The starting design is a 73-residue, three-helix minibinder, and its target is a helix-turn-helix domain from Eubacteriales.

Target: MKTEKKEINIQIGKRLQTARENSGYTQEVFAETLDVGVEHYRKIESGVYGLQPEKMLILYEKYRIEPTYLVTGDTNHKVDIELFLANCSREERDAFIDRMLAYMRKLMTGR

Starting design: SDEAELKAETVAFLRSEFEKYNPDASPEAIAAYERFVSRVLDRIREWFRVYREAGDEEKQEELMDELEAFLRQ

Here is the predicted structure of the unmutated complex.
């Protein structure tokens, strides 16, 4: 039963707990923000329940907790991208941005 | 898969562009660039996968707009 928790939910839950503690808010406050009971919220942090994408967006809009951090644990891709773009020519930067946007658009359409 | 092919095509294009703009890049620098691009694409793919599974097209479009604004700043 409890050994059947998905590993990704456990990882997301731990990162959510870290982000909440760094922000200084209680579990009760985050539960209220997400419109769930506190017991339900604690199961999200422990990984028993998953964190739904719409709730990740609420957390981003209200607390600037990035969905990419919650899902992957990586905060460095944003810094790496900015450093790369700052050090390349305008032509290289434009090509990189245009191709990344094309990649993202294709992911959105499922193709 | 289609996603794997899309990633490979994107990496190949960006590697080609990197070599074009950095003709003196060492093999190590090219490999490091490929790893950097691959990591970024994997993170983006996982991020969109979560929202695609939710089926929320409006939220996906909002996130796309935010990412575009971030990349173009």

All three binder helices meet the target, mainly along a largely hydrophobic stretch from target Ile81 to Met108, with salt bridges to target Asp74 and Asp98. Every structure and binding effect here is computed, not measured. Each step is compared with the parent sequence, the best design so far.

Problem: What does F13W do in helix 1?

Solution: Predicted affinity is about the same. Binder Phe13 rests against target Arg99, but the tryptophan variant cannot be placed reliably, so its contacts are unknown. Phenylalanine stays.

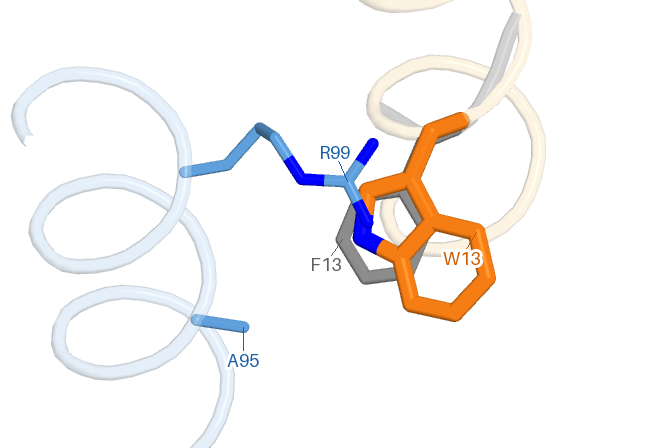
F13W beside target Ala95 and Arg99, with the old side chain gray, the new orange and target residues blue. Throughout, dashed lines are the polar contacts of just the one model drawn; the text follows the consensus of the predictions, so the two can differ.

Problem: How does W47E, in helix 2, fare?

Solution: It far outperforms the parent sequence in silico and is carried forward. Binder Trp47 has no stable partner, and Glu47 only grazes target His77, while binder Arg45 gains target Leu107. Shedding a bulky ring may help the helix settle, but the contacts hardly explain so large a gain.

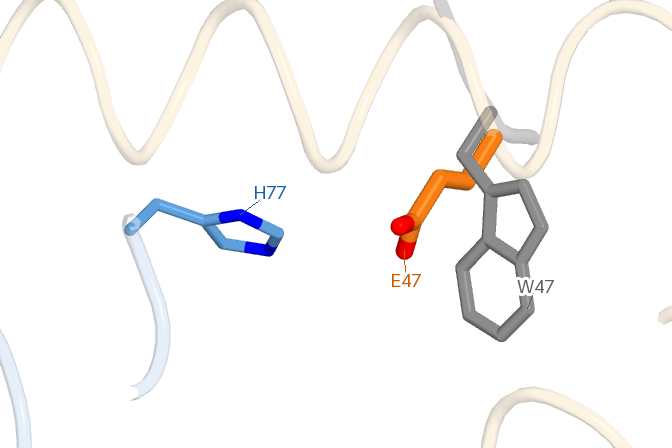
W47E near target His77.

Problem: What follows from R43F+F70Y?

Solution: Predicted affinity is lower, and the pair is dropped. Binder position 43 keeps touching target His77. In helix 3, Tyr70 hydrogen-bonds to target Glu82 and the Lys78 backbone but loses Ile81, and binder Gln73 loses its bond to Glu82. The new polar contacts may not repay those losses.

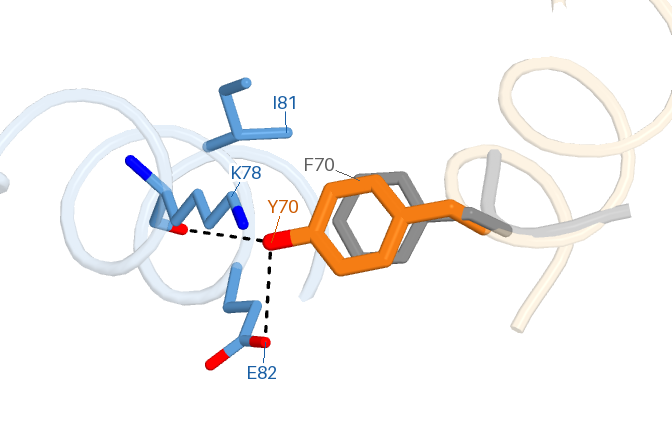
F70Y with target Lys78, Ile81 and Glu82.

Problem: How does E47L+E66Q+L71A compare?

Solution: This variant is expected to be a much weaker binder. Its Leu47 reaches target Pro67 and Thr68, while Gln66 loses a faint contact with target Lys78. Ala71 keeps target Ile97 and bonds to Arg93 through backbone, but gives up Leu101. Lost hydrophobic bulk is a plausible, unisolated cause.

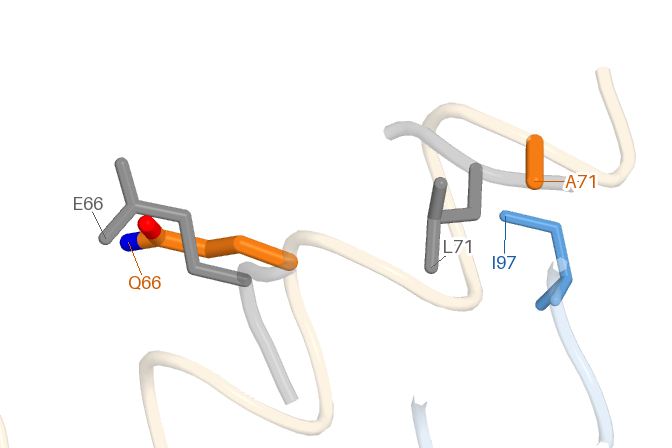
L71A and E66Q, with target Ile97.

Problem: What happens with F36L+I44L+E66L?

Solution: The variant underperforms badly in silico and has no dependable modelled arrangement. In the parent sequence, Phe36 covers target Asp80, Ile81 and Phe84, Ile44 meets Tyr103 and Met104, and Glu66 brushes Lys78. Leucine may fit the first two sites poorly despite being hydrophobic.

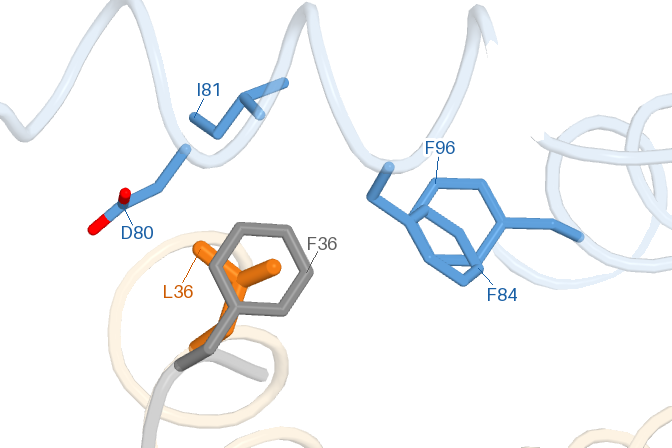
F36L among target Asp80, Ile81, Phe84 and Phe96.

Problem: What is the effect of F48Y, in helix 2?

Solution: Predicted affinity drops, so the parent sequence stands. Binder Phe48 touches target Met104 and Met108, whereas Tyr48 keeps only Met104. Binder Arg52 and Gln60 gain contacts near Met108, but Leu41 and Ile44 lose contacts with target Tyr103. In this background, the hydroxyl seems to shift the fit unfavorably.

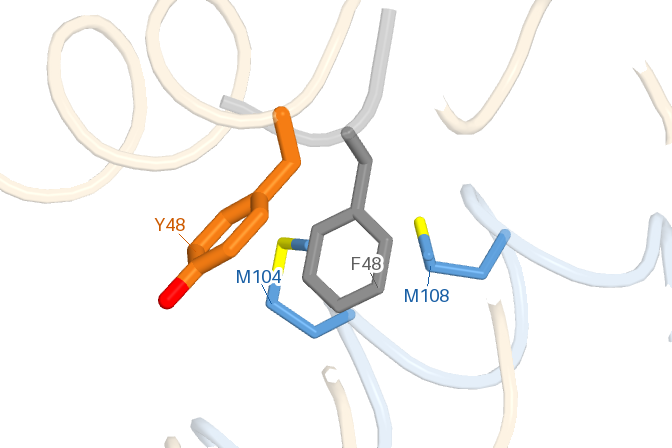
F48Y with target Met104 and Met108.

Problem: What does F36I do on its own?

Solution: A much weaker binder is expected, and its position on the target is uncertain. Like leucine, isoleucine lacks the flat ring that binder Phe36 lays against target Ile81 and Phe84, suggesting that shape matters here.

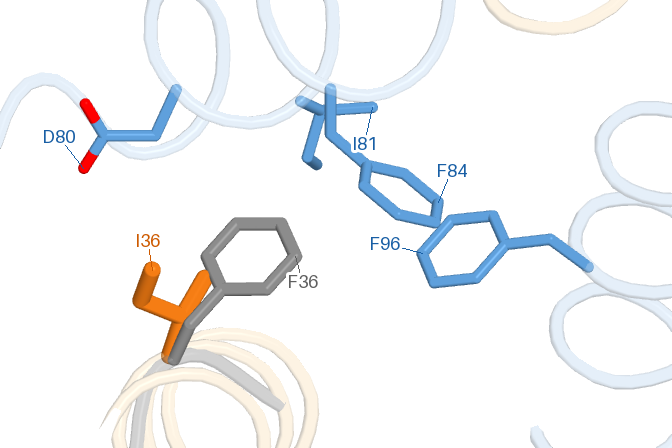
F36I among target Asp80, Ile81, Phe84 and Phe96.

Problem: How does the charge reversal R72E, in helix 3, turn out?

Solution: It underperforms in silico. Binder Arg72 lies against target Ile97, while Glu72 finds no lasting partner. Target Asp98, which pairs with this arginine in the starting design, may repel the acid.

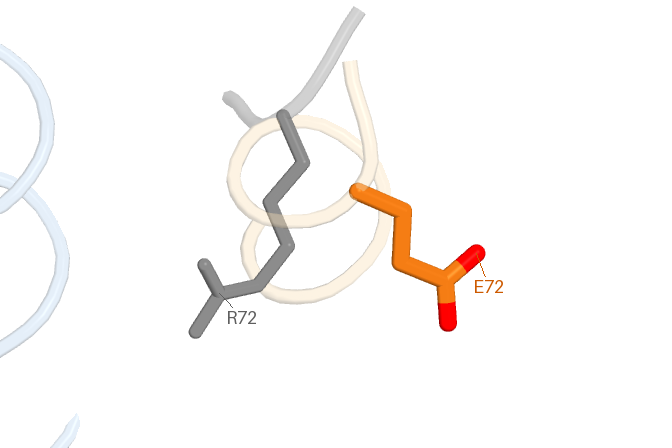
Close-up of R72E.

Problem: What comes of Y33Q+L41V+I44M, all in helix 2?

Solution: Predicted affinity is far lower. Binder Gln33 still meets target Phe84, though without a ring. Val41 loses the backbone hydrogen bond to target Tyr103, and Met44 trades Tyr103 for Met100. A looser hold on Tyr103 may contribute.

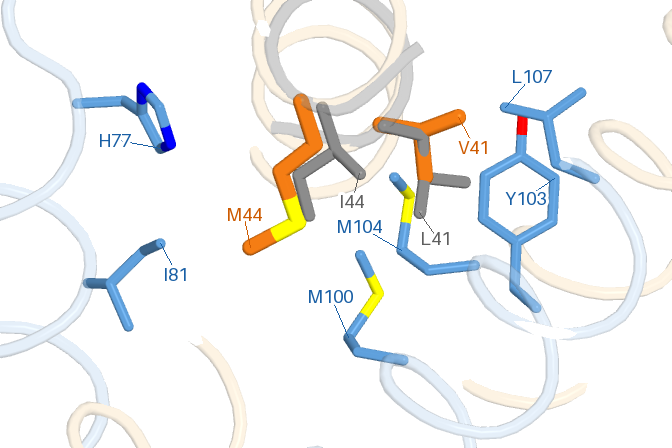
I44M and L41V, with target residues including Met100, Tyr103 and Met104.

Problem: Where does Q60K+E68L, in helix 3, lead?

Solution: It falls far below the parent sequence in silico, with no trustworthy placement. Binder Gln60 only skims target Met108, and Glu68 leans on Leu101. Both substitutions make the binder more positive near target Arg105, which may be unfavorable, but the cause is unresolved.

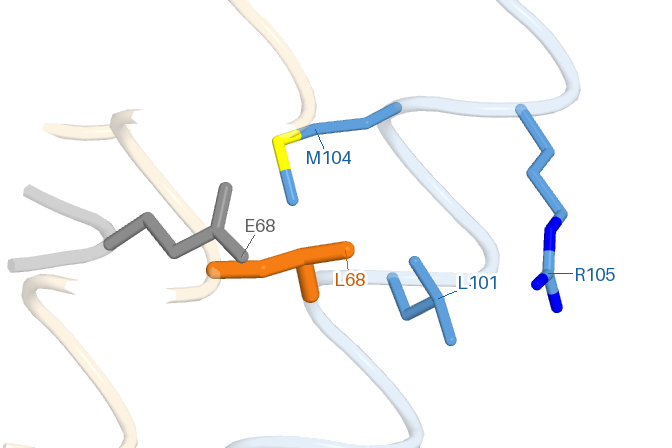
E68L near target Leu101, Met104 and Arg105.

Problem: What is the result of R43I+M64Y?

Solution: The variant is expected to be a stronger binder and becomes the parent sequence. Its Ile43 adds target Thr68 and Asp74 to the His77 contact. Tyr64 keeps methionine's partners, target Leu101, Met104, Arg105 and Met108, perhaps filling that site more fully. Binder Glu61 also gains a salt bridge to Arg105. The credit cannot be divided.

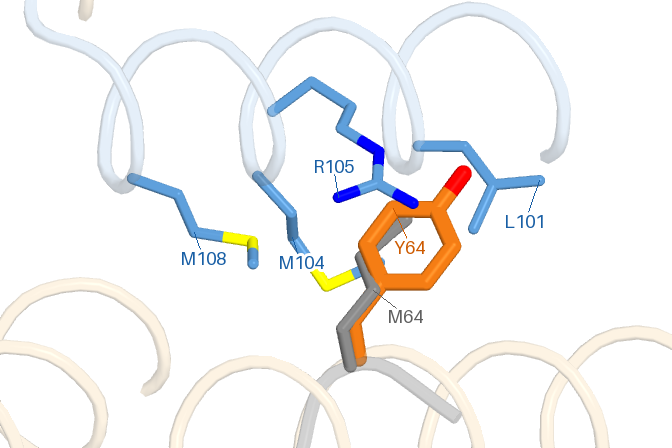
M64Y with target Leu101, Met104, Arg105 and Met108.

Problem: How does T10V+L14M+F70L perform?

Solution: Predicted affinity falls sharply, and the binder shifts on the target. Its Val10 loses target Tyr103, Met14 keeps Phe96 but loses Arg99, and Leu70 retains only Lys78, leaving Ile81 and Glu82. Packing thins on both outer helices, which may explain the fall.

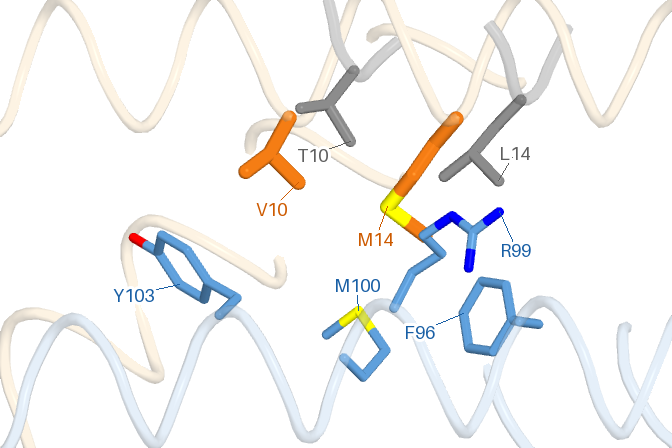
L14M and T10V, with target Phe96, Arg99, Met100 and Tyr103.

Problem: What does L6I+R52M change?

Solution: The pair underperforms by a wide margin in silico. Binder Ile6 keeps target Tyr103 and Lys106 but swaps Leu107 for Arg111. Met52 cannot make the hydrogen bond that Arg52 donates to the Leu107 backbone. Both changes plausibly loosen the grip on that target leucine.

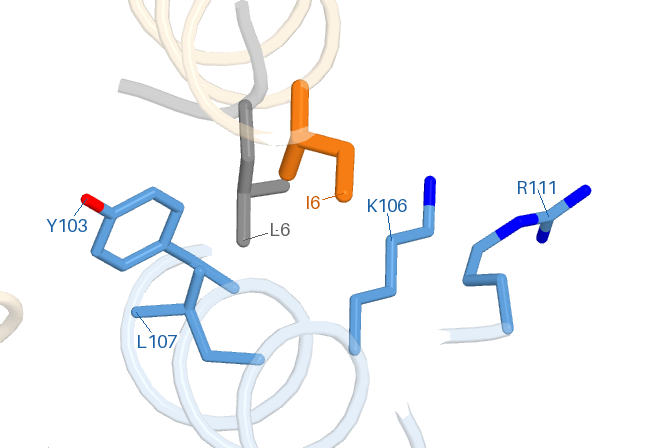
L6I with target Tyr103, Lys106, Leu107 and Arg111.

Problem: What happens with the glycines of L6G+E47G?

Solution: Predicted affinity is lower. Binder Gly6 loses target Leu107 and scarcely reaches Tyr103 and Lys106, while Gly47 loses target Thr68. Glycine also tends to destabilize helices, and a new salt bridge from binder Glu9 to Lys106 apparently cannot compensate.

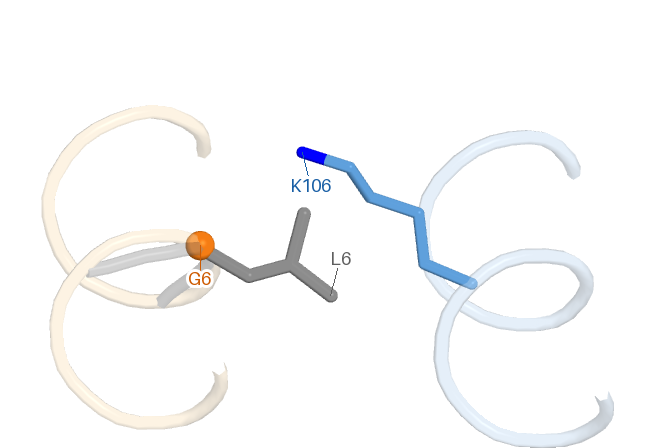
L6G near target Lys106.

Problem: How does L14D, in helix 1, fare?

Solution: This is expected to be a far weaker binder, and no convincing complex emerges. Binder Leu14 nestles against target Phe96 and Arg99. Despite the nearby arginine, aspartate probably pays heavily to bury its charge beside an aromatic ring.

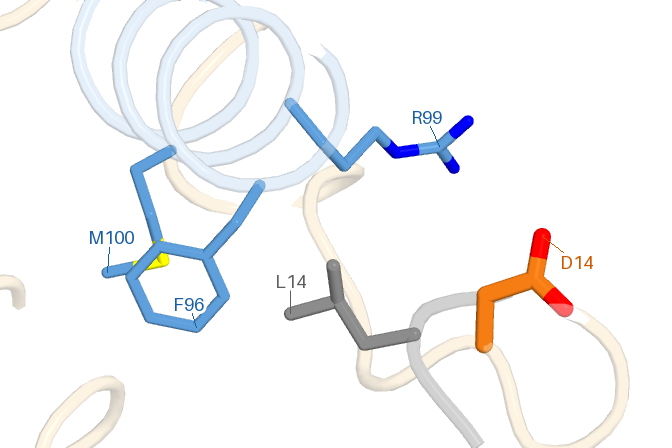
L14D near target Phe96, Arg99 and Met100.

Problem: What does Y21F+E46V+F48Y yield?

Solution: It greatly outperforms the parent sequence in silico and replaces it. Binder Phe21 keeps target Glu91 and Glu92. Val46 sits against target Val71 and Thr72, a small, uncharged patch that glutamate only grazes. Tyr48 holds target Met104 and Met108 and adds Leu107, hydrogen-bonding to its backbone. Since F48Y alone underperforms in an earlier background, its effect probably depends on its neighbors, and no substitution takes sole credit.

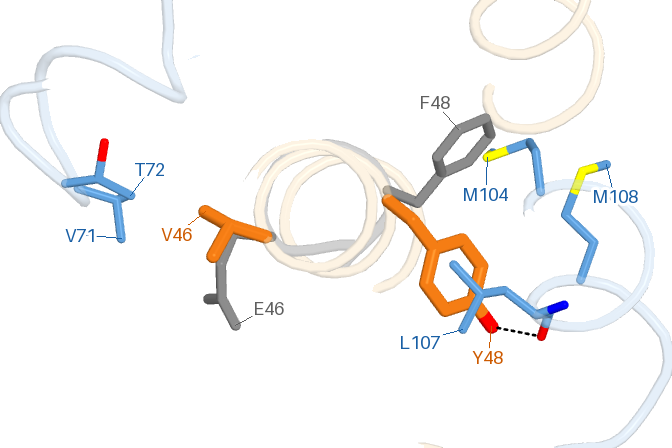
F48Y and E46V, with target Val71, Thr72, Met104, Leu107 and Met108.

Problem: What is the effect of V50Y+Y51V+L71D?

Solution: Predicted affinity is much lower, and the variant's placement is unreliable. In the parent sequence, Val50 fits against target Pro53, Met56 and Pro67, Tyr51 against Leu57, and Leu71 against Ile97 and Leu101. Crowding at 50, a gap at 51 or a buried charge at 71 could each be responsible.

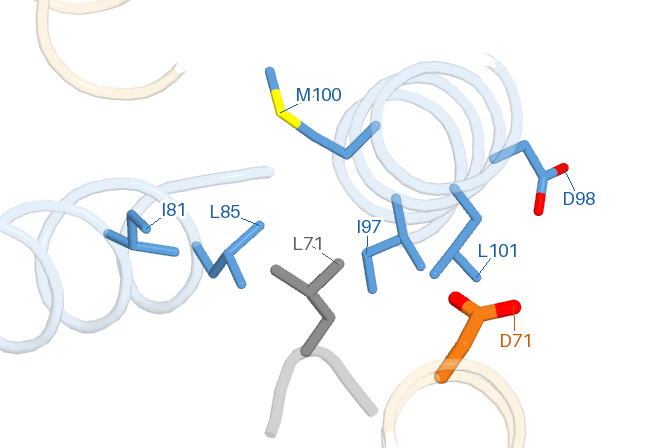
L71D among target residues including Ile81, Ile97 and Leu101.

Problem: How does V46H+A54R+K59A compare?

Solution: A much weaker binder is expected. Binder position 46 loses target Val71 and Thr72, position 54 loses Pro53, Glu54 and Leu57, and position 59 loses its salt bridge to target Glu61. Binder Arg39 also parts from target Asp74 and Asp80. Histidine and arginine may be too large for their sites.

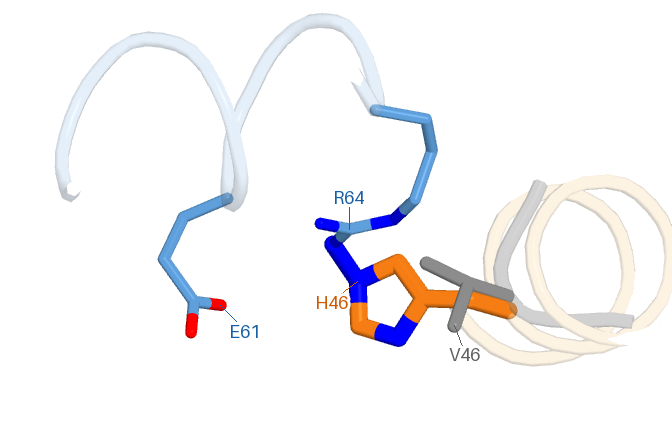
V46H with target Glu61 and Arg64.

The best design carries Y21F+R43I+E46V+W47E+F48Y+M64Y. Its predicted affinity is far higher than the starting design's, and its interface is modelled with confidence.

Final design: SDEAELKAETVAFLRSEFEKFNPDASPEAIAAYERFVSRVLDIIRVEYRVYREAGDEEKQEELYDELEAFLRQ

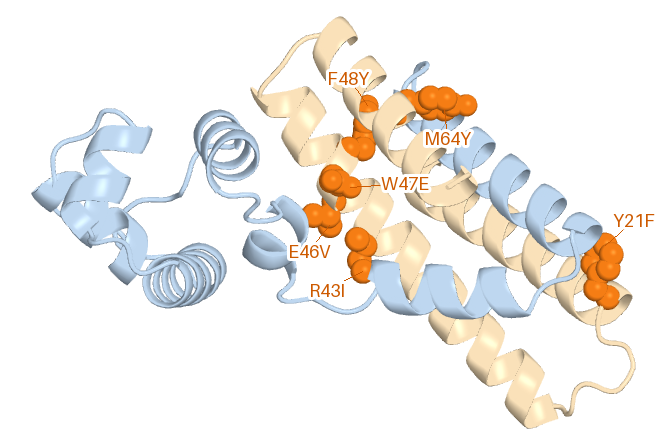
The final complex, with the target pale blue, the binder pale orange and substituted side chains as orange spheres.

The predictions favor well-fitted hydrophobic side chains along the target's Ile81 to Met108 stretch. Single substitutions argue most directly for binder Phe36 against target Ile81 and Phe84, and Leu14 against Phe96. Combined steps support binder Leu6, Leu41, Ile44 and Tyr64 around target Tyr103, Met104 and Leu107, with Phe70 and Leu71 in helix 3. Position 48 takes an aromatic ring, with tyrosine favored only in the later combination.

Toward the target's Pro53 to His77 region, the predictions favor compact binder residues, namely Ile43, Val46, Val50 and Ala54. They also prefer glutamate to tryptophan at 47, even though target Glu66 lies close. At the edges, binder Arg39, Lys59 and Arg72 meet target acids, and binder Glu61 meets target Arg105. The predictions disfavor aliphatic replacements for Phe36, acids at 14 and 72, and, less certainly, helical glycines, a small or charged residue at 71, and bulk at 46, 50 or 54.